# A nanobody against a putative Se/S carrier protein-like domain

## The starting interface

The target was a putative Se/S carrier protein-like domain-containing protein from Bacillota, possibly just one domain of it. Every structure and binding outcome here is a computer prediction, and none was measured.

Target sequence: MEEYGLTTFKSTQFALQGESILKEEKIIFKTIPTPREVSQSCGLALLFGIDDIEEVKNLIEEKRLNIDGLYKYTKENHRAKAEKIL

Starting nanobody: QVQLQESGGGLVQAGGSLRLSCAASGSTDNIIIMGWYRQAPGKEREFVAGIRVGGRAKYADSVKGRFTISRDNAKNTVYLQMNSLKPEDTAVYYCAVLVRNPRAYVFGGYTETIYWGQGTQVTVSS

Predicted structure:
Amino acid sequence: MEEYGLTTFKSTQFALQGESILKEEKIIFKTIPTPREVSQSCGLALLFGIDDIEEVKNLIEEKRLNIDGLYKYTKENHRAKAEKIL
Amino acid sequence: QVQLQESGGGLVQAGGSLRLSCAASGSTDNIIIMGWYRQAPGKEREFVAGIRVGGRAKYADSVKGRFTISRDNAKNTVYLQMNSLKPEDTAVYYCAVLVRNPRAYVFGGYTETIYWGQGTQVTVSS
Repeated sequence: MEEYGLTTFKSTQFALQGESILKEEKIIFKTIPTPREVSQSCGLALLFGIDDIEEVKNLIEEKRLNIDGLYKYTKENHRAKAEKIL
Repeated sequence: QVQLQESGGGLVQAGGSLRLSCAASGSTDNIIIMGWYRQAPGKEREFVAGIRVGGRAKYADSVKGRFTISRDNAKNTVYLQMNSLKPEDTAVYYCAVLVRNPRAYVFGGYTETIYWGQGTQVTVSS
């Protein structure tokens, strides 16, 4: 079972800004197409480790990330699940 | 391995100011948080202030408004400006840094290590 944090965005511009912020904060991430398990509003999402969820929440509260949603994203047995946190 | 060199402690009158510095050397690329703890005689070590690589700072309630933490990422140095010092601020102050290293072959996984300085005495006389 693989567990991750996932942020979605309303625009590509917000996603690119998010990449810059996570890099500056030394949070390891991947940019991926928004998974089908999440309501589709923008095509790019940032995937990061489960242990960084609380720090990403802090960045959202500080308005340094402009997100559409924050999720716990799990993968098991070729299936994936997204649980909305914000 | 991270080595920490603290400076700036000493004796000061109540109401006075001190500035603590802590320079990190060695394997510093993955220092995520730099900060300060303190320990008064007979008490447990307590958090004072911390600052993340991106600049977000946190303070213990007892020092808010009086102490200011800052860091220079290029120098791997953290500073604690202590104003309006009180006798209850008397303690040994320890620099601390949190290092996060990515685990090999595990996306998003980290190994965390805390390194501590030797401590510097701050004494505030009434």

Residues are numbered sequentially along each chain, without an antibody numbering scheme.

The nanobody's CDR2 faced acidic helices, with R52 and R56 forming salt bridges and V53 lying against target E25 and K26. I32 of CDR1 also met that lysine. In CDR3, P102 and Y110 rested on target loop residue I28, R100 paired with target D52, and F107 covered a largely hydrophobic patch of strand and loop.

## The acidic helices and the I28 loop

The first mutant carried R52→G in CDR2. The arginine had formed salt bridges with target E25 and E55 and a hydrogen bond to the E25 backbone. Computed binding went down sharply, and the model could not place the nanobody reliably. Glycine has neither charge nor reach, so the link between these glutamates was probably a main anchor.

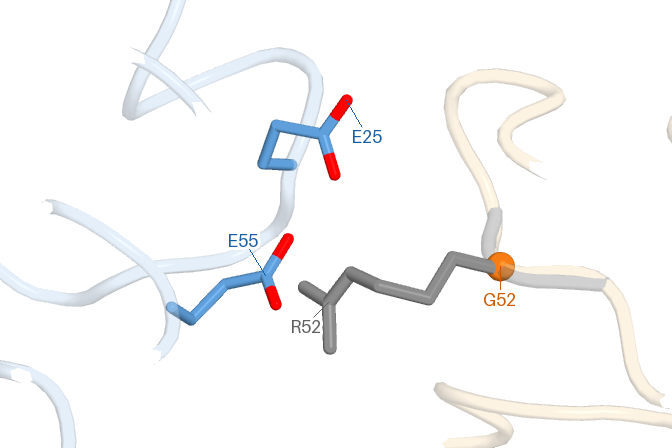
R52→G laid onto the earlier design's pose near target E25 and E55, with the old side chain gray, the new one orange and target residues blue. The close-ups each come from a single predicted structure, whose polar contacts are dashed; the text follows the consensus of the predictions, so the two can differ.

Next came G54→L + Y110→N. The CDR2 glycine had only grazed target E25 and R64, while the CDR3 tyrosine lay against target I28 and D52, hydrogen bonding to the I28 backbone and to D52. This mutant scored far below the current lead, still the starting design, and had no dependable pose. Leucine may have crowded CDR2, or asparagine may have been too small to replace the ring.

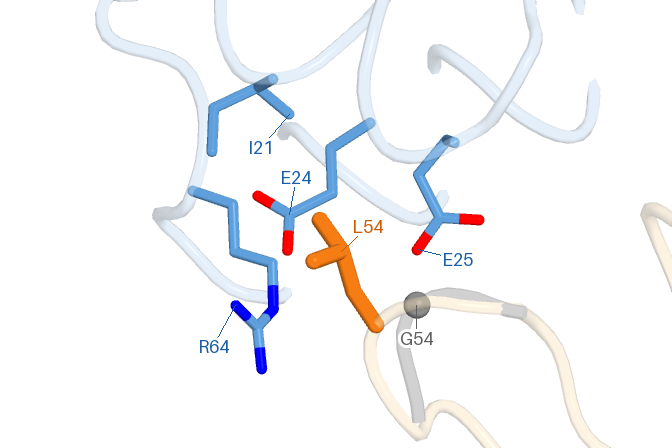
G54→L beside target I21, E24, E25 and R64.

R52→S + Y110→W replaced both the arginine bridging target E25 and E55 and the tyrosine on target I28 and D52. Predicted binding fell steeply, and the docking became uncertain. Serine, like glycine, cannot form salt bridges, which could explain the loss without showing whether tryptophan was tolerated.

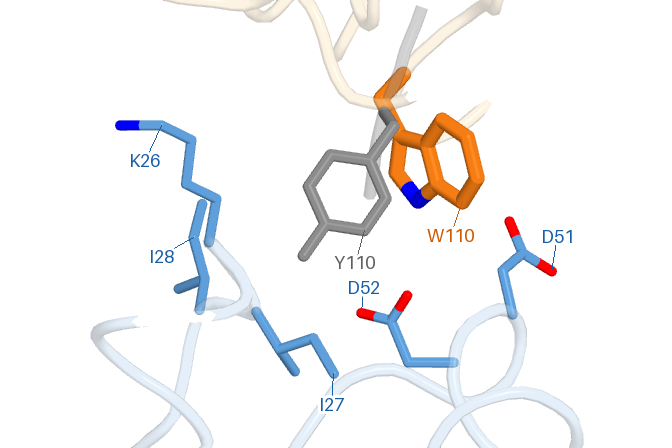
Y110→W laid onto the earlier design's pose, with target K26, I27, I28, D51 and D52.

## CDR3 at the hydrophobic patch and D51

G108→L + G109→R put side chains on adjacent CDR3 glycines. The first had brushed target G49, and the second had no lasting contact. Computed binding went up, and this mutant became the current lead. L108 settled against target Y4, I28, F29, L47 and F48, displacing the nanobody's F107 from I28, F29 and F48. R109 formed a salt bridge with target D51. Burying leucine on a nonpolar surface and pairing opposite charges could both have helped, but this comparison did not separate them.

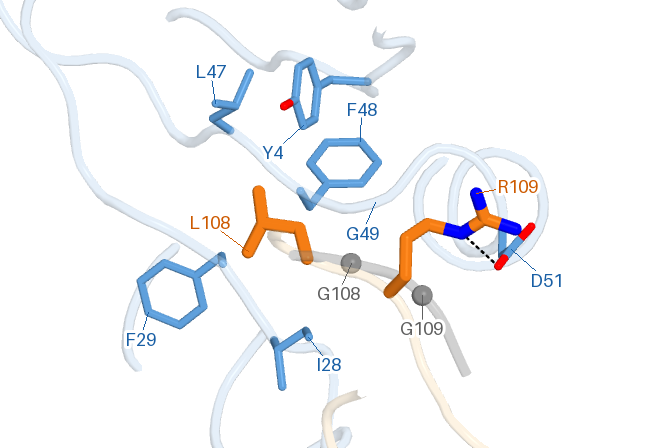
G108→L + G109→R among target Y4, I28, F29, L47, F48, G49 and D51.

Y105→D changed a CDR3 tyrosine that made no consistent contact with the target. The mutant scored far above the current lead and replaced it. The aspartate did not engage the target either, so contacts did not explain the gain. An effect on loop shape is one possibility.

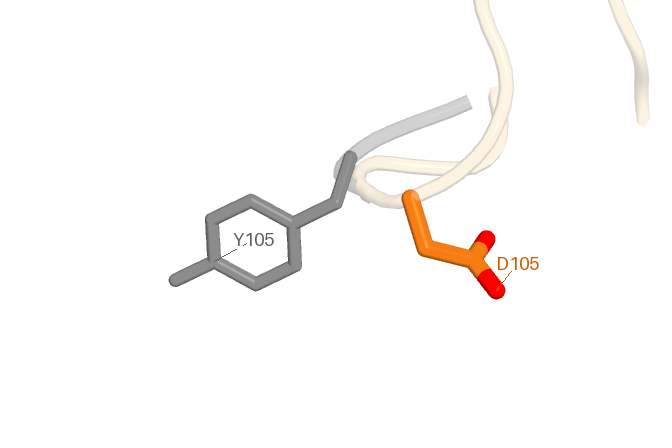
Y105→D, with no target residue close enough to be drawn.

R109→D reversed the charge of the arginine, which by now leaned on target I50 as well as pairing with D51. Computed binding dropped a long way. The aspartate only skimmed target I28. The neighboring Y110 lost its hydrogen bonds and its packing against target D52, although F107 picked up target L47. Losing the salt bridge apparently unsettled this stretch of CDR3.

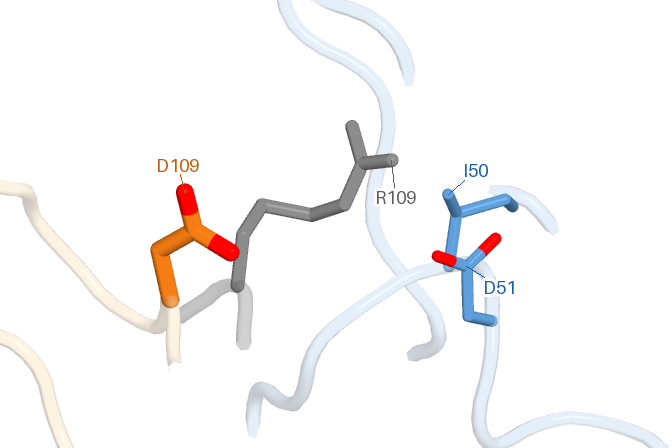
R109→D near target I50 and D51.

R109→G took the same arginine off target I50 and D51 and restored the original glycine. It scored far below the current lead. The contacts shifted just as they had with aspartate, including the losses at the nanobody's Y110. Charge repulsion was therefore not needed to explain the drop. More likely, the arginine both gripped the target helix and held Y110 in position.

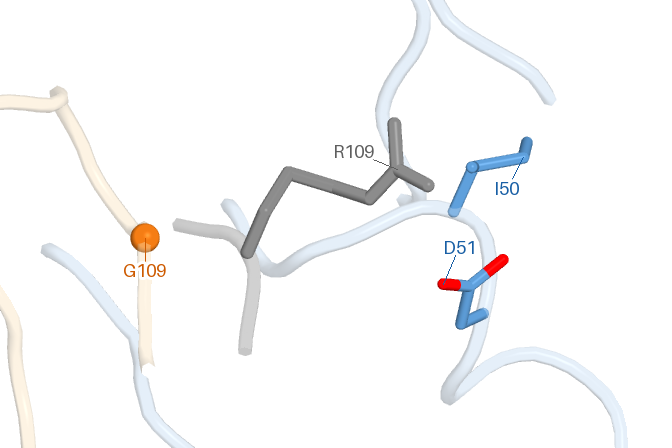
R109→G near target I50 and D51.

## The helix face, the strands and D52

R56→N + F107→M involved CDR2 and CDR3. R56 had formed salt bridges with target E55 and E62 and lain along N58, while F107 rested on target strand residues Y4 and K30. Computed binding went down. Methionine kept the phenylalanine's partners, but the shorter, neutral asparagine hardly reached the helix. The missing salt bridges were the likelier cause, though neither edit was tested alone.

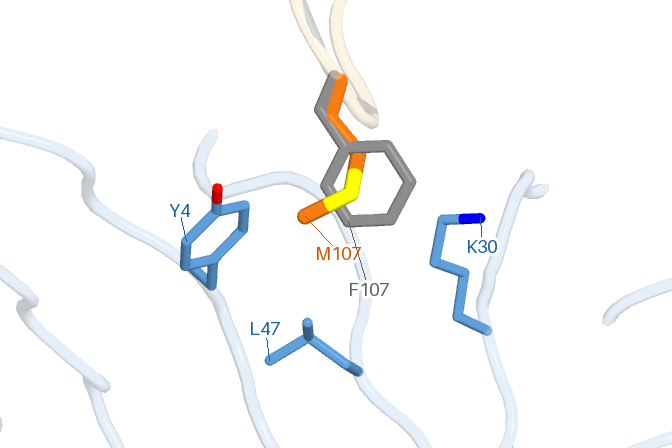
F107→M beside target Y4, K30 and L47.

In L108→Y + Y110→D, the outgoing leucine had filled the patch around target F29 and F48, and the outgoing tyrosine had bonded to target I28 and D52. The mutant scored far below the current lead, with no trustworthy binding arrangement. Tyrosine may have been too bulky for the patch, and aspartate would have put a negative charge beside the target's own D52.

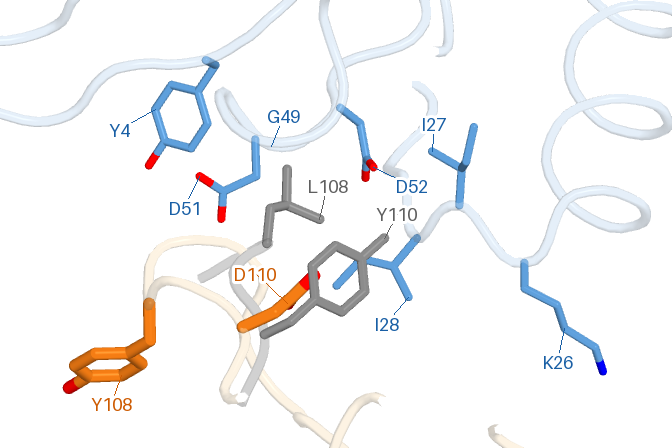
L108→Y + Y110→D laid onto the earlier design's pose, with target Y4, K26, I27, I28, G49, D51 and D52.

Y110→K changed only the tyrosine that packed and hydrogen bonded at target I28 and D52. Predicted binding went down heavily. Lysine did form a salt bridge with D52, but CDR3 rearranged: P102 left target I28, and L108 left both I28 and target Y4. The nanobody's R100 moved onto I28, and its V106 onto target L47 and F48. A complementary charge seemed a poor substitute for a ring whose packing and hydrogen bonding kept the loop seated.

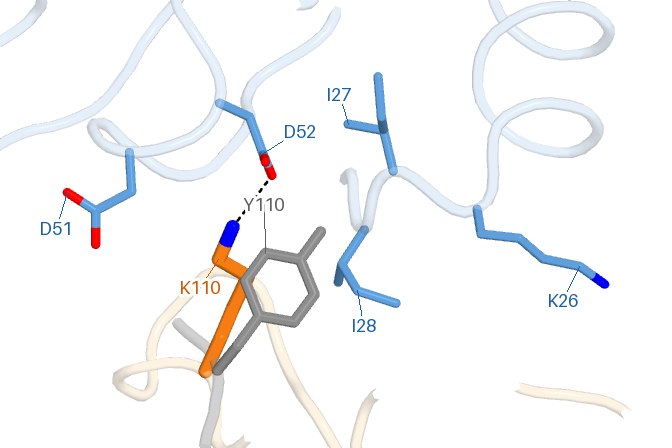
Y110→K beside target K26, I27, I28, D51 and D52.

R52→A + L108→V shortened the arginine between target E25 and E55 and the leucine on the hydrophobic patch. The mutant scored far below the current lead, and its placement was unreliable. That agreed with the earlier replacements of R52, all of which removed its charge. Valine might also have underfilled the patch, but its share was unknown.

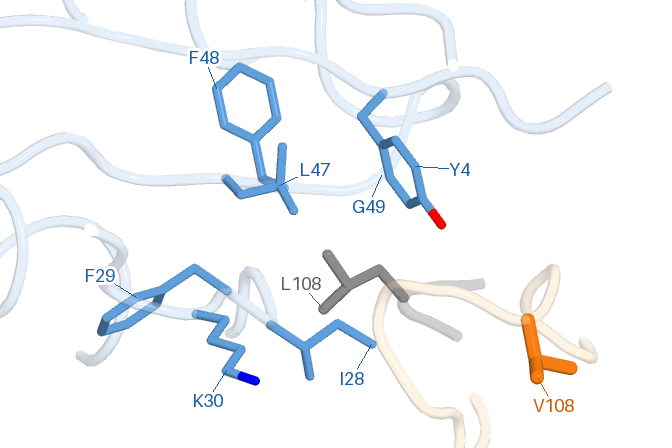
L108→V laid onto the earlier design's pose, with target Y4, I28, F29, K30, L47, F48 and G49.

## The rim of the site

R100→K + T113→N altered residues toward either end of CDR3. R100 had paired with target D52 and hydrogen bonded to the backbone of target K26, while T113 had no regular partner on the target. Computed binding went up, making this the current lead. K100 made only glancing contact with D52, and N113 stayed clear of the target. The contacts offered no reason for the gain, and neither edit could be credited alone, but the R100 interactions appeared dispensable here.

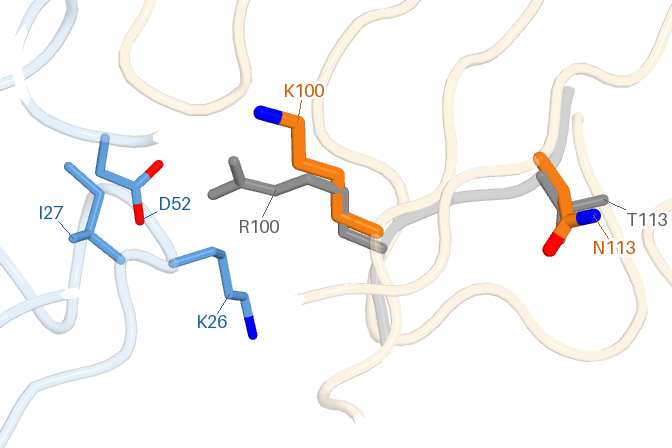
R100→K + T113→N, with target K26, I27 and D52.

A57→T changed a CDR2 alanine that did not engage the target. It scored about level with the current lead and was not carried forward. Threonine found no partner either, consistent with a position outside the interface.

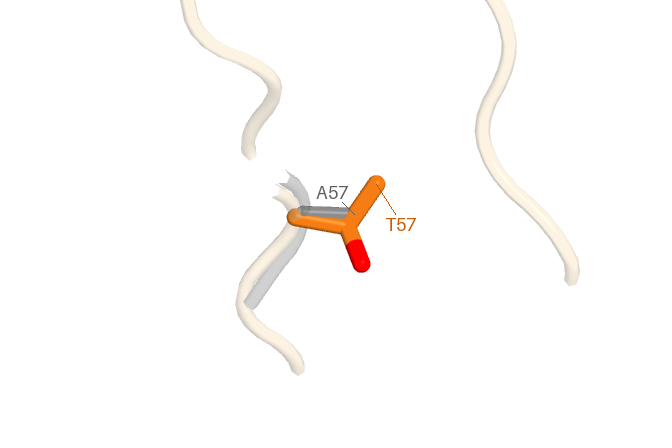
A57→T, with no target residue within drawing range.

## CDR2 and CDR3 side chains facing the target

R56→T + Y110→M replaced the arginine paired with target E55 and E62 and the tyrosine at target I28 and D52. Computed binding went far down, and no convincing pose emerged. Threonine could not supply the salt bridges, and methionine, though hydrophobic, lacked the ring and hydroxyl. Either loss could have contributed.

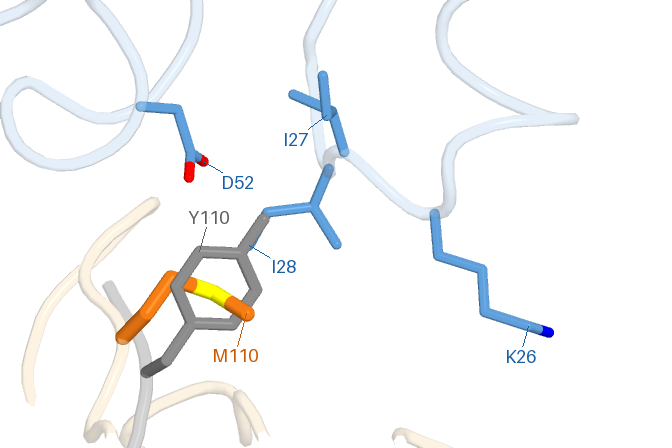
Y110→M near target K26, I27, I28 and D52.

F107→M + Y110→D removed the aromatic rings lying on target Y4 and K30 and on target I28 and D52, respectively. The mutant scored far below the current lead and could not be docked with confidence. Since M107 had kept its contacts in an earlier mutant, suspicion fell mainly on the loss of Y110.

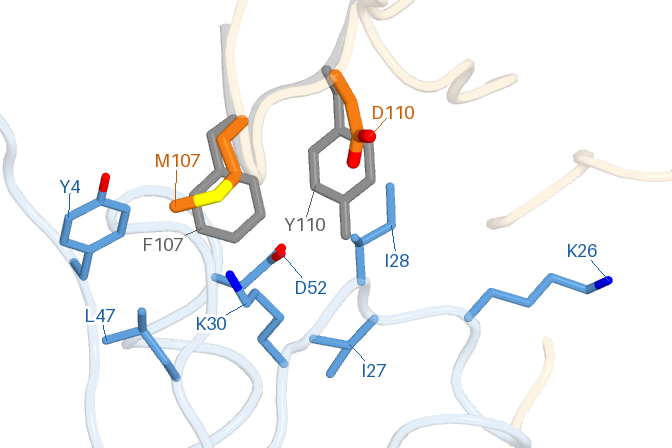
F107→M + Y110→D among target Y4, K26, I27, I28, K30, L47 and D52.

L108→I + R109→H exchanged the leucine on the hydrophobic patch and the arginine on target I50 and D51. Predicted binding declined steeply, leaving the pose in doubt. Histidine is shorter and mostly neutral, so it probably could not maintain the salt bridge. Isoleucine branches nearer the backbone and may also have fitted less well.

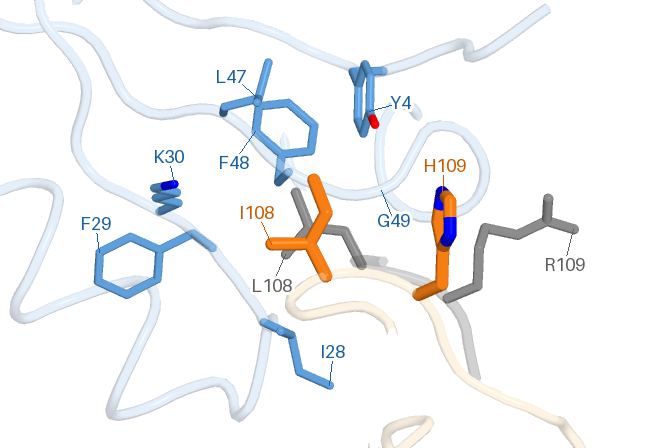
L108→I + R109→H, with target Y4, I28, F29, K30, L47, F48 and G49.

V106→R placed a positive charge on a CDR3 position with no sustained target contact. Computed binding was essentially unchanged, and the current lead was kept. The arginine also stayed unpaired, suggesting that extra charge did little without an acidic partner in reach.

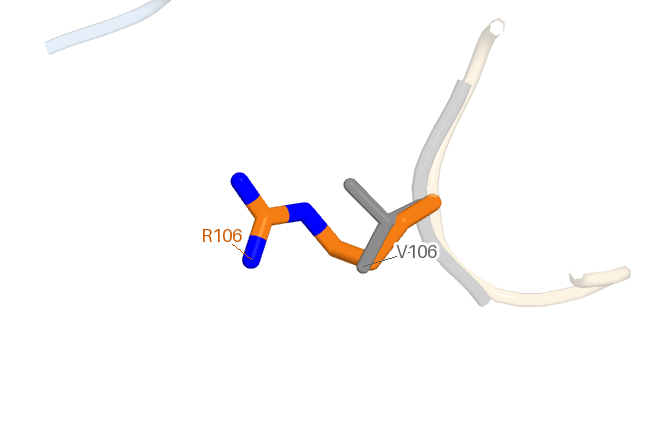
V106→R, with no target residue near enough to be shown.

## What the target wants from a binder

The best design carried R100→K + Y105→D + G108→L + G109→R + T113→N. Its computed binding was far above that of the starting nanobody, and its interface was predicted with confidence.

Final nanobody: QVQLQESGGGLVQAGGSLRLSCAASGSTDNIIIMGWYRQAPGKEREFVAGIRVGGRAKYADSVKGRFTISRDNAKNTVYLQMNSLKPEDTAVYYCAVLVKNPRADVFLRYTENIYWGQGTQVTVSS

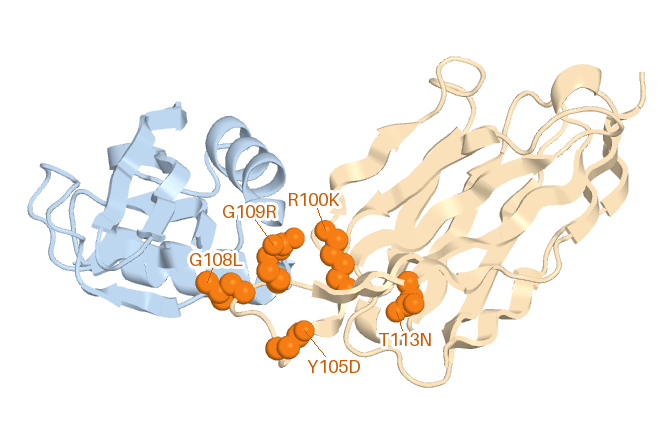
The final complex, with the target pale blue, the nanobody pale orange and side chains that differ from the start as orange spheres.

The predictions favored long, positive side chains aimed at the target's acidic helices: nanobody R52 between E25 and E55, R109 at D51, and probably R56 at E55 and E62. They also favored tyrosine at nanobody position 110, where it could both cover target I28 and hydrogen bond. Leucine at 108 suited the patch of target Y4, I28, F29, L47 and F48, with F107 alongside, although neither position was changed alone. The nanobody's I32, V53 and P102 added packing around target K26 and I28 but were never varied.

Outside those contacts, the predictions favored D105 and the pair K100 and N113 for reasons that remained unclear, and were indifferent to the edits at 57 and 106. They argued against shortening or neutralizing the interface arginines, and against replacing Y110, even with a residue that offered a new salt bridge.